Interviewer: The target is the Blr7684 protein from Bradyrhizobium, possibly just one domain of it. Its sequence is: MSSVLRFQRPRKLKSGTSPSDQRLPDVLANVAALLSQVEALKIKTADDARQAIFLLELANTCIRLIVGQTNLDEEVRKALLAHSAMIDMRLGAARRDASILKS

The binder is a nanobody, which starts as: EVQLVESGGGVVQPGGSLRLSCVASRIVFILSTMAWYRQTPGNQRDWLATISIGGKTNYADSVKGRFTVSRDNAKNTVYLQMNSLRPEDTALYYCRDESLDYWGQGTLVTVSS

This is the structural model for those sequences.
Amino acid sequence: MSSVLRFQRPRKLKSGTSPSDQRLPDVLANVAALLSQVEALKIKTADDARQAIFLLELANTCIRLIVGQTNLDEEVRKALLAHSAMIDMRLGAARRDASILKS
Amino acid sequence: EVQLVESGGGVVQPGGSLRLSCVASRIVFILSTMAWYRQTPGNQRDWLATISIGGKTNYADSVKGRFTVSRDNAKNTVYLQMNSLRPEDTALYYCRDESLDYWGQGTLVTVSS
């Protein structure tokens, strides 16, 4: 239980279920949660802006990992890259806020 | 290719209700802010409602209290529940992905006796 009882015991020593089939939906849900947290921020201080930067950079990191997958549908890859471009624009604005505002 | 397909339009009497659906395919729906617009002939498209990634909603004054936008991320679907419909709500209704600027082809709503 050190980090939680991590003795993953599905007991079926040779389980056939592939975990890679579920990674994309989970990662996308995490990106959506990060973006939702940014939407909930009301940036009034430089600390708020730095938190927004952190969350947006995490979201972009997750998107880059997805986009690097070879089996990704090309229309989905294009949509993810468009979302990343939008996040980059938000990062620029948040970095400007962080430099102007006070803690 | 990315598609937004609206459905649920039809003919309804004044005071009636209608629920529109917009199903998105081949997009990353949960990362997009979604919106509904409508258009009458000869006019520009009018914004009606927006639902954000986190589910926060906003409405145009003309529909506030009568229309409700919602989303189901598991089904890649955004809905517009329209109540207390009036003849002036007659229009072509469009779904839009506000984040990436994709539009559907529209579904017709006619409110008449």

Where does it sit on the target?

Designer: On a helical, largely hydrophobic surface. Every structure and outcome here is computed, and none has been tested experimentally. Numbering runs sequentially along each chain, with no antibody scheme.

In the binder's CDR1 loop, Val28 rests on target Leu28 and Leu80, Ile30 on target Ala32, and Leu31 on target Val31, Ala32 and His83. In CDR2, Ile53 covers target Ala32 and Leu35, while Ser52 and the backbones of Ile53 and Gly54 hydrogen-bond to target Glu39. In CDR3, Leu100 meets target Ala82 and His83.

Interviewer: Each variant is built on the best design so far, the template, and compared with it. What does L31V+I53V do?

Designer: It is predicted to weaken binding greatly, and no reliable complex emerges. Valine is smaller than either original residue, so the binder may fall short of target Val31 and His83 from position 31, and of target Leu35 from position 53.

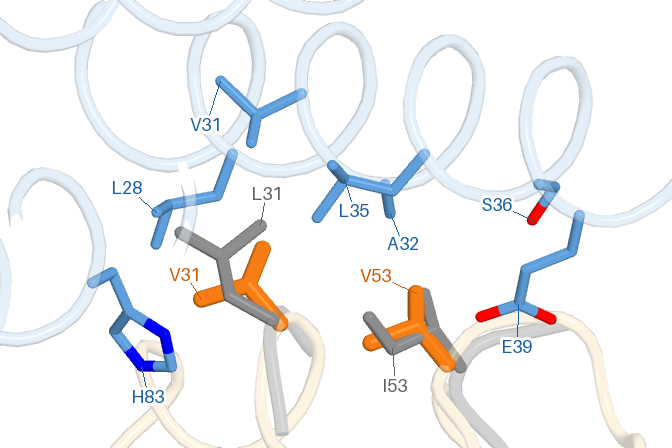
L31V+I53V, with old side chains gray, new ones orange and target residues blue, including Val31, Leu35 and His83. Dashes in these pictures mark polar contacts in a single prediction; the text counts only contacts that most of the models share.

Interviewer: And I30L+L31Y?

Designer: The calculation strongly disfavors it and cannot place the binder with confidence. Both original residues lie against target Ala32. Leucine shifts the branching and tyrosine adds a bulky ring with a hydroxyl, either of which could spoil that fit.

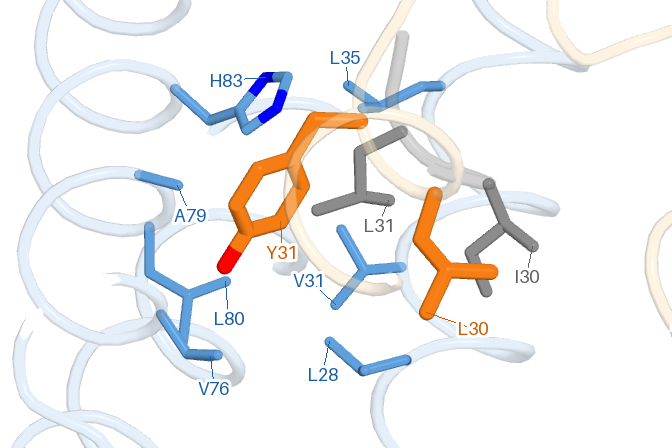
I30L+L31Y overlaid on the template's pose, near target Leu28, Val31 and His83.

Interviewer: What about L31F+S52H+L100I?

Designer: It is expected to hurt badly, and its arrangement is uncertain. Histidine may be too large to reproduce binder Ser52's hydrogen bond to target Glu39, while the other mutations reshape both leucines touching target His83.

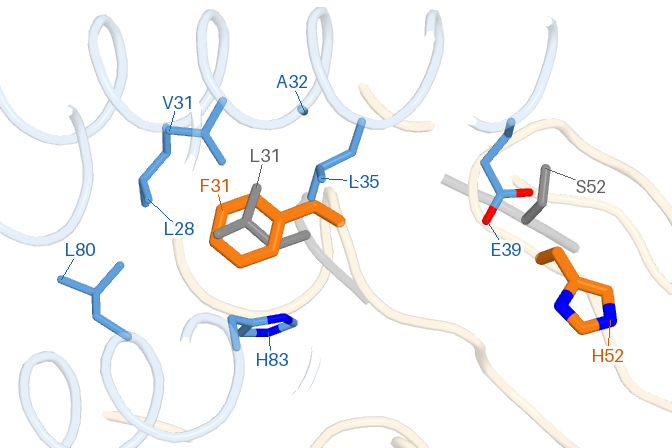
L31F+S52H, with target Val31, Glu39 and His83.

Interviewer: How does L31M+S52D+I53L fare?

Designer: It is predicted to bind far more weakly, with no dependable structure. Positions 31 and 53 stay hydrophobic, but aspartate puts a negative charge where serine bonds to the negative target Glu39. Repulsion is plausible, though not isolated here.

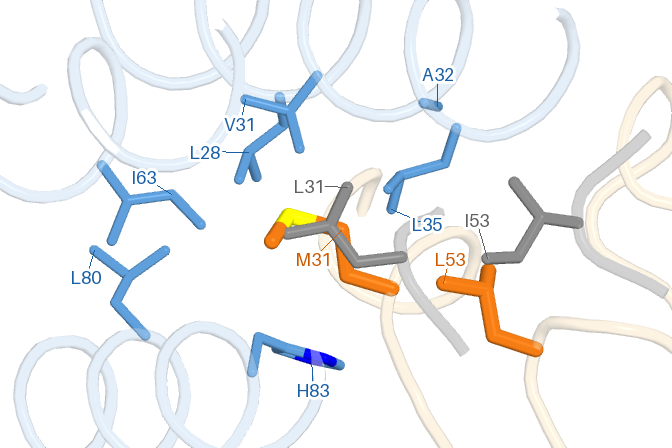
L31M+I53L, with target Val31, Ala32 and Leu35.

Interviewer: What happens with I53L+G54A?

Designer: It is predicted to be beneficial and becomes the template. Binder Leu53 still covers target Ala32 and Leu35, and Ala54's new methyl group meets target Ser36, though both positions lose their backbone hydrogen bonds to target Glu39. Elsewhere, binder Arg26 gains a salt bridge to target Asp73, and binder Leu100 leaves target Ala82. The new contacts apparently outweigh the losses.

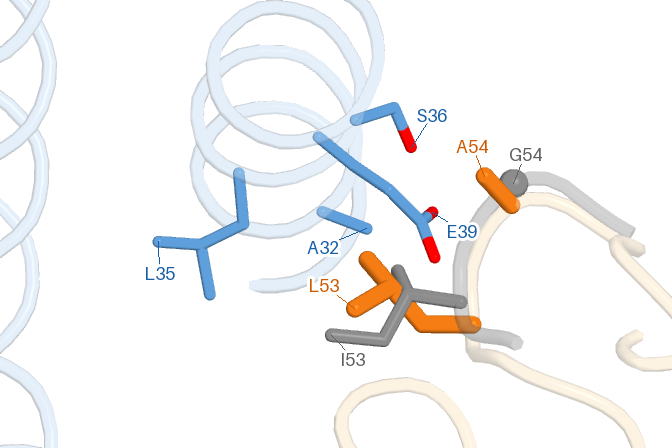
I53L+G54A, with target Ala32, Leu35, Ser36 and Glu39.

Interviewer: And R26A+A54L+L100K?

Designer: It is predicted to be highly deleterious, and the binder has no clear placement. Alanine cannot keep the salt bridge to target Asp73, leucine may crowd target Ser36, and lysine brings charge to a hydrophobic contact with target Ala79 and His83.

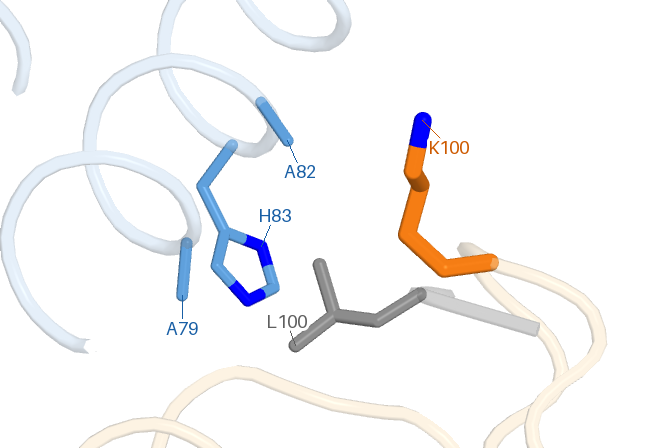
L100K overlaid on the template's pose, near target Ala79, Ala82 and His83.

Interviewer: What does L53E+L100Y do?

Designer: It is expected to hurt severely. No trustworthy complex results, but a carboxylate seems a poor replacement for leucine against the nonpolar target Ala32 and Leu35. Tyrosine may also be too bulky beside target Ala79.

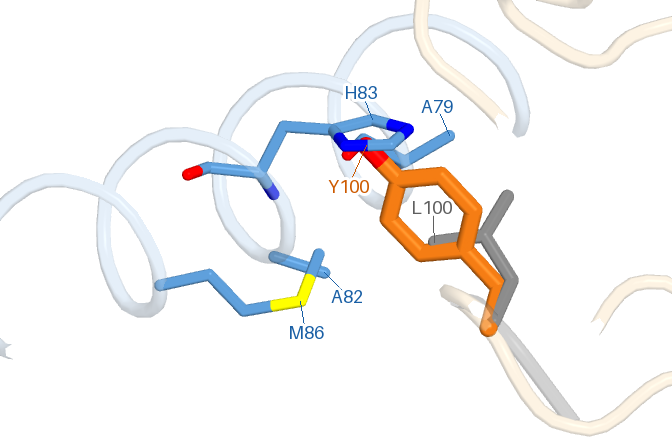
L100Y overlaid on the template's pose, near target Ala79, His83 and Met86.

Interviewer: How about I30H+L100E?

Designer: Binding is predicted to weaken sharply, with the geometry unresolved. In the template, binder Ile30 touches target Leu28, and binder Leu100 touches target Ala79 and His83. Polar replacements would probably pay a price for shedding water there.

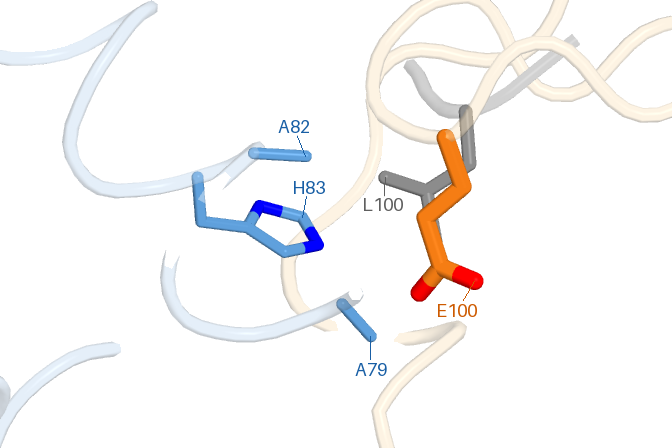
L100E, with target Ala79, Ala82 and His83.

Interviewer: And R26F+L31V?

Designer: It is heavily disfavored by the calculation, which finds no convincing arrangement. Phenylalanine lacks the charge that suits arginine to target Asp73 and Glu75. Valine may also underfill the space that binder Leu31 occupies among target Leu28, Val31, Ala32 and His83.

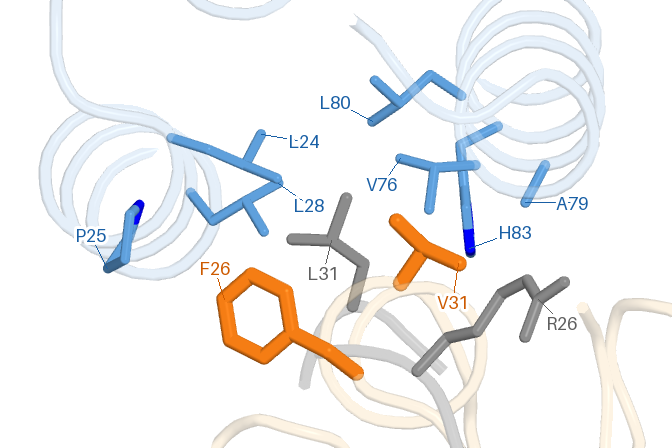
R26F+L31V overlaid on the template's pose, near target Leu24, Leu28 and His83.

Interviewer: What comes of R26N+S32E?

Designer: It is predicted to bind more weakly. Binder Glu32 gains a hydrogen bond to target His83, which serine only grazes. However, binder Asn26 loses the salt bridge to target Asp73 and merely brushes Glu75, and binder Val28 loses contact with target Ala79. The new bond seems insufficient compensation.

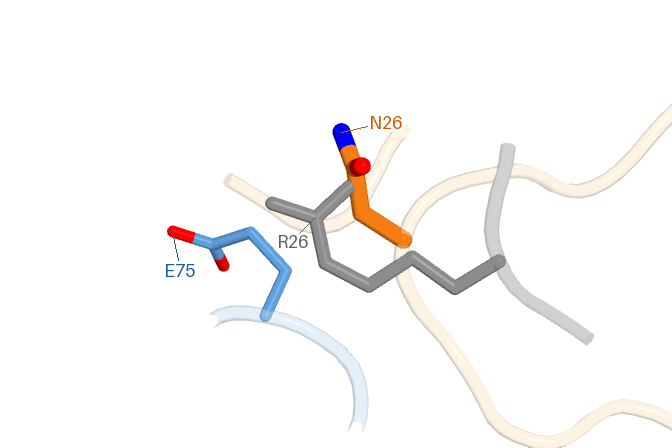
R26N beside target Glu75, with the template overlaid on the variant's pose.

Interviewer: What about V28T+T57P+D101G?

Designer: This variant is favored by the calculation, and all three mutations carry forward. Binder Thr28, shaped much like valine, keeps the contacts with target Ala79 and Leu80. Binder Ile27 gains contact with target Val76, and binder Arg26 switches its salt bridge from target Asp73 to Glu75. Positions 57 and 101 make no lasting target contact before or after. They might alter loop shape, but the contacts do not reveal which mutation matters.

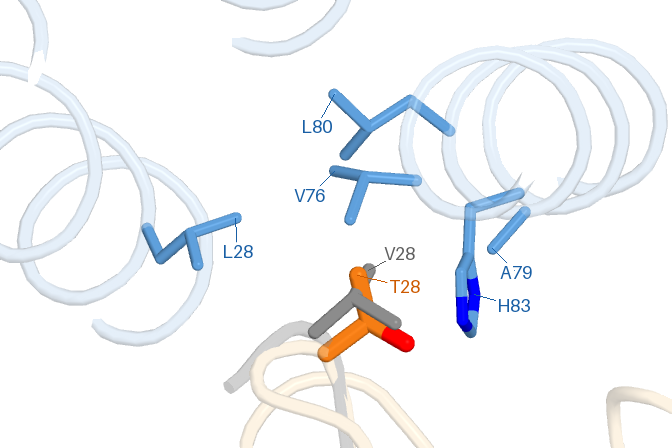
V28T, with target Val76, Ala79 and Leu80.

Interviewer: How does T28L+L31V fare?

Designer: It is predicted to be strongly deleterious, leaving the binding mode uncertain. Binder position 28 grows against target Ala79 and Leu80, while position 31 shrinks beside target Val31, Ala32 and His83. That could crowd one spot and hollow out the other.

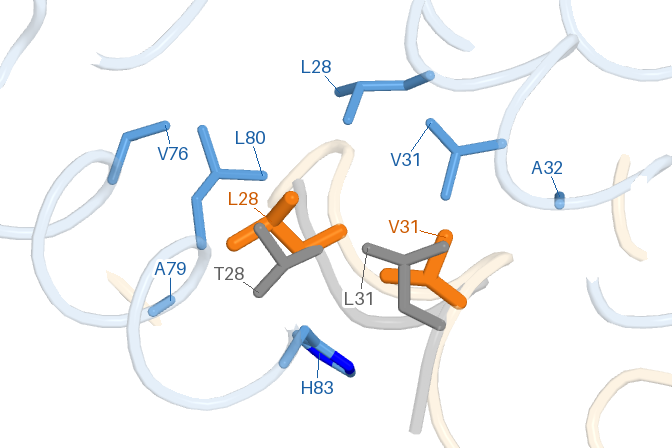
T28L+L31V, with target Val31, Ala79, Leu80 and His83.

Interviewer: And K56Y+Y102D?

Designer: It is predicted to bind more tightly and becomes the template. Binder Lys56 hardly reaches target Glu39, whereas tyrosine lies against it, and binder Leu53 and Ala54 now touch it too. A broad ring may suit the glutamate's carbon stem. Binder Asp102 gives up tyrosine's faint contact with target Glu75. The gain plausibly comes from CDR2, although neither mutation appears alone.

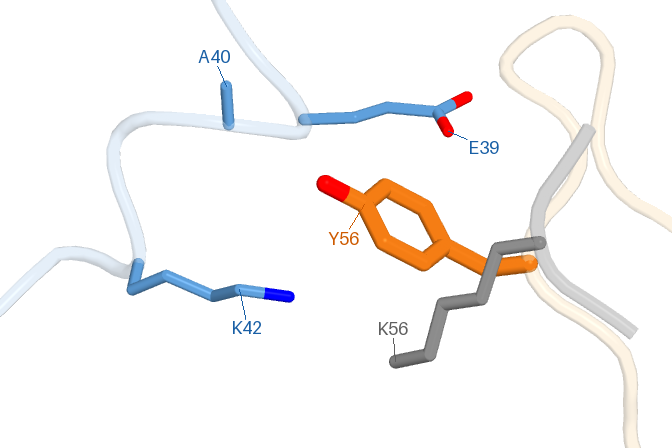
K56Y, with target Glu39, Ala40 and Lys42.

Interviewer: What does S32L+S52N do?

Designer: It is expected to hurt greatly. Binder Leu32, like serine, only skims target His83, while the longer Asn52 loses the hydrogen bond to target Glu39. Binder Thr28 also leaves target Leu80, and binder Leu53 leaves target Glu39, suggesting that the disturbance spans both loops.

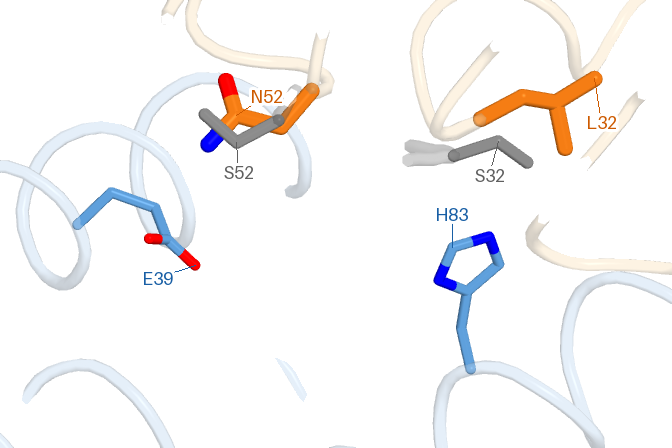
S32L+S52N, with target Glu39 and His83.

Interviewer: How about I27Y+L53Y+L100Q?

Designer: Much weaker binding is predicted, without a credible complex. Binder Ile27 nestles among target Leu24, Leu28 and Val76, and binder Leu53 against target Ala32, Leu35 and Glu39. Tyrosines may not fit those spaces, and glutamine puts a polar group by target Ala79.

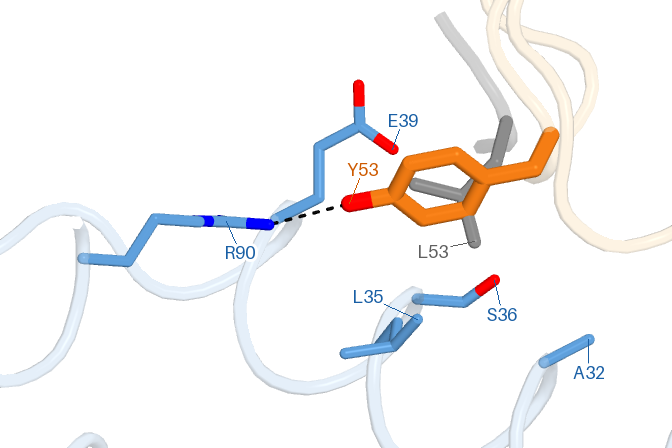
L53Y, with target Ala32, Leu35 and Glu39.

Interviewer: And S32M+S52G?

Designer: The calculation strongly disfavors it. Binder Met32 still makes only glancing contact with target His83, and glycine removes the hydroxyl that bonds to target Glu39. Binder Leu53 trades its packing against that glutamate for a backbone hydrogen bond, and binder Thr28 loses target Ala79. A backbone bond apparently cannot make up for these losses.

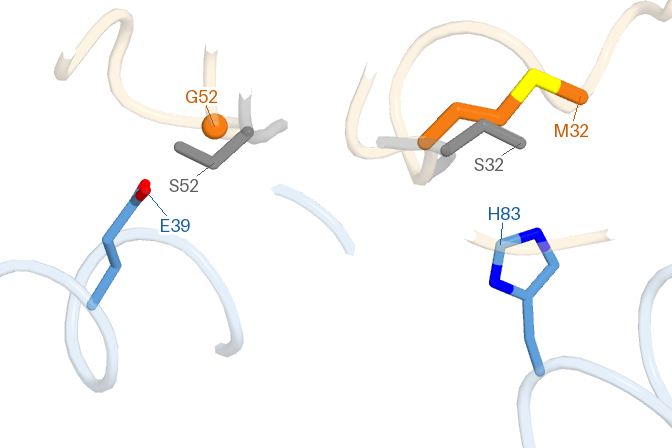
S32M+S52G, with target Glu39 and His83.

Interviewer: What happens with L31F+S99N?

Designer: It is predicted to weaken binding greatly. Binder Phe31 keeps leucine's partners and adds target Leu80, while position 99 moves from target Met86 to His83. These contacts do not explain the loss, though the ring might fit only with strain.

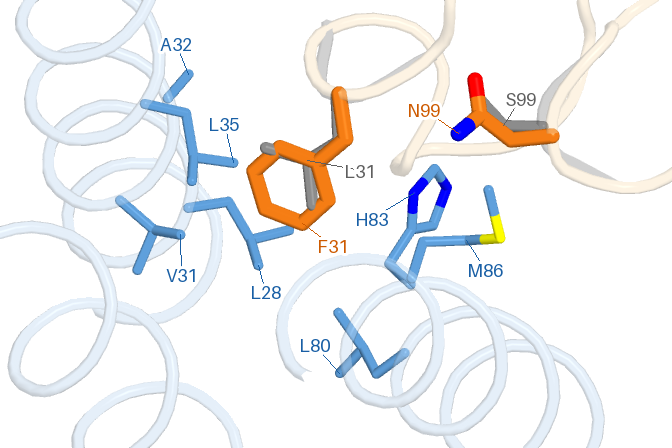
L31F+S99N, with target Leu80, His83 and Met86.

Interviewer: What about R26H+T28W+L100S?

Designer: It is expected to hurt badly, and the binder's position is unresolved. Binder Arg26 only brushes target Glu75 and Ala79 in this template, so replacing it may matter less. Tryptophan is probably too large for threonine's place on target Ala79 and Leu80, and serine removes most of the side chain that binder Leu100 lays on target Ala79.

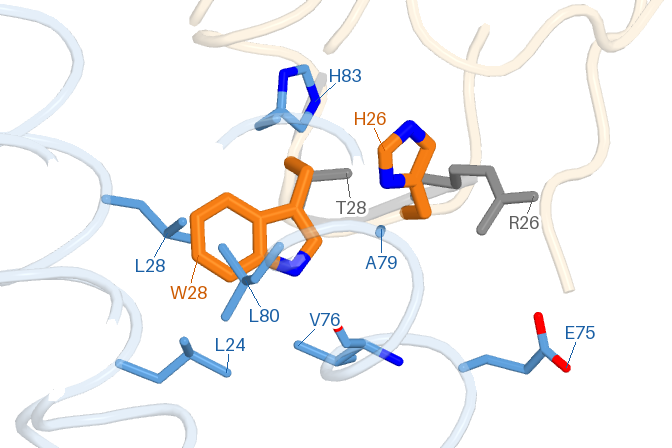
R26H+T28W overlaid on the template's pose, near target Glu75, Ala79 and Leu80.

Interviewer: Which design comes out best overall?

Designer: The one carrying V28T+I53L+G54A+K56Y+T57P+D101G+Y102D, which is predicted to bind far more tightly than the start, with a confidently modelled interface. Its sequence is: EVQLVESGGGVVQPGGSLRLSCVASRITFILSTMAWYRQTPGNQRDWLATISLAGYPNYADSVKGRFTVSRDNAKNTVYLQMNSLRPEDTALYYCRDESLGDWGQGTLVTVSS

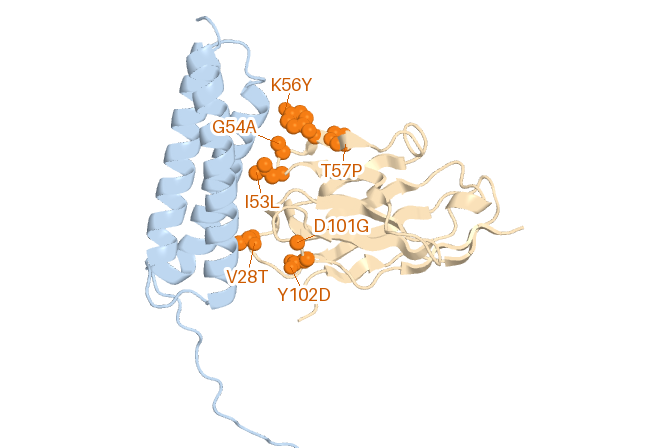
The whole final complex, with the target pale blue, the binder pale orange and side chains that differ from the start as orange spheres.

Interviewer: So what does this target want from a binder?

Designer: The predictions favor medium-sized aliphatic side chains along its helices. Binder Ile27, Ile30 and Leu31 cover the patch around target Leu28, binder Leu53 covers target Ala32 and Leu35, and binder Leu100 meets target Ala79. Smaller residues complete the fit: binder Thr28 on target Ala79 and Leu80, Ala54 on target Ser36, and Ser99 on target Met86. Around target Glu39, they favor a hydrogen bond from binder Ser52, with packing from binder Leu53, Ala54 and Tyr56.

They disfavor variants that replace binder Leu31, Ser52 or Leu100, even conservatively, enlarge positions 28 or 32, or put charge on the hydrophobic contacts. Since every variant combines mutations, these preferences for individual positions remain inferences.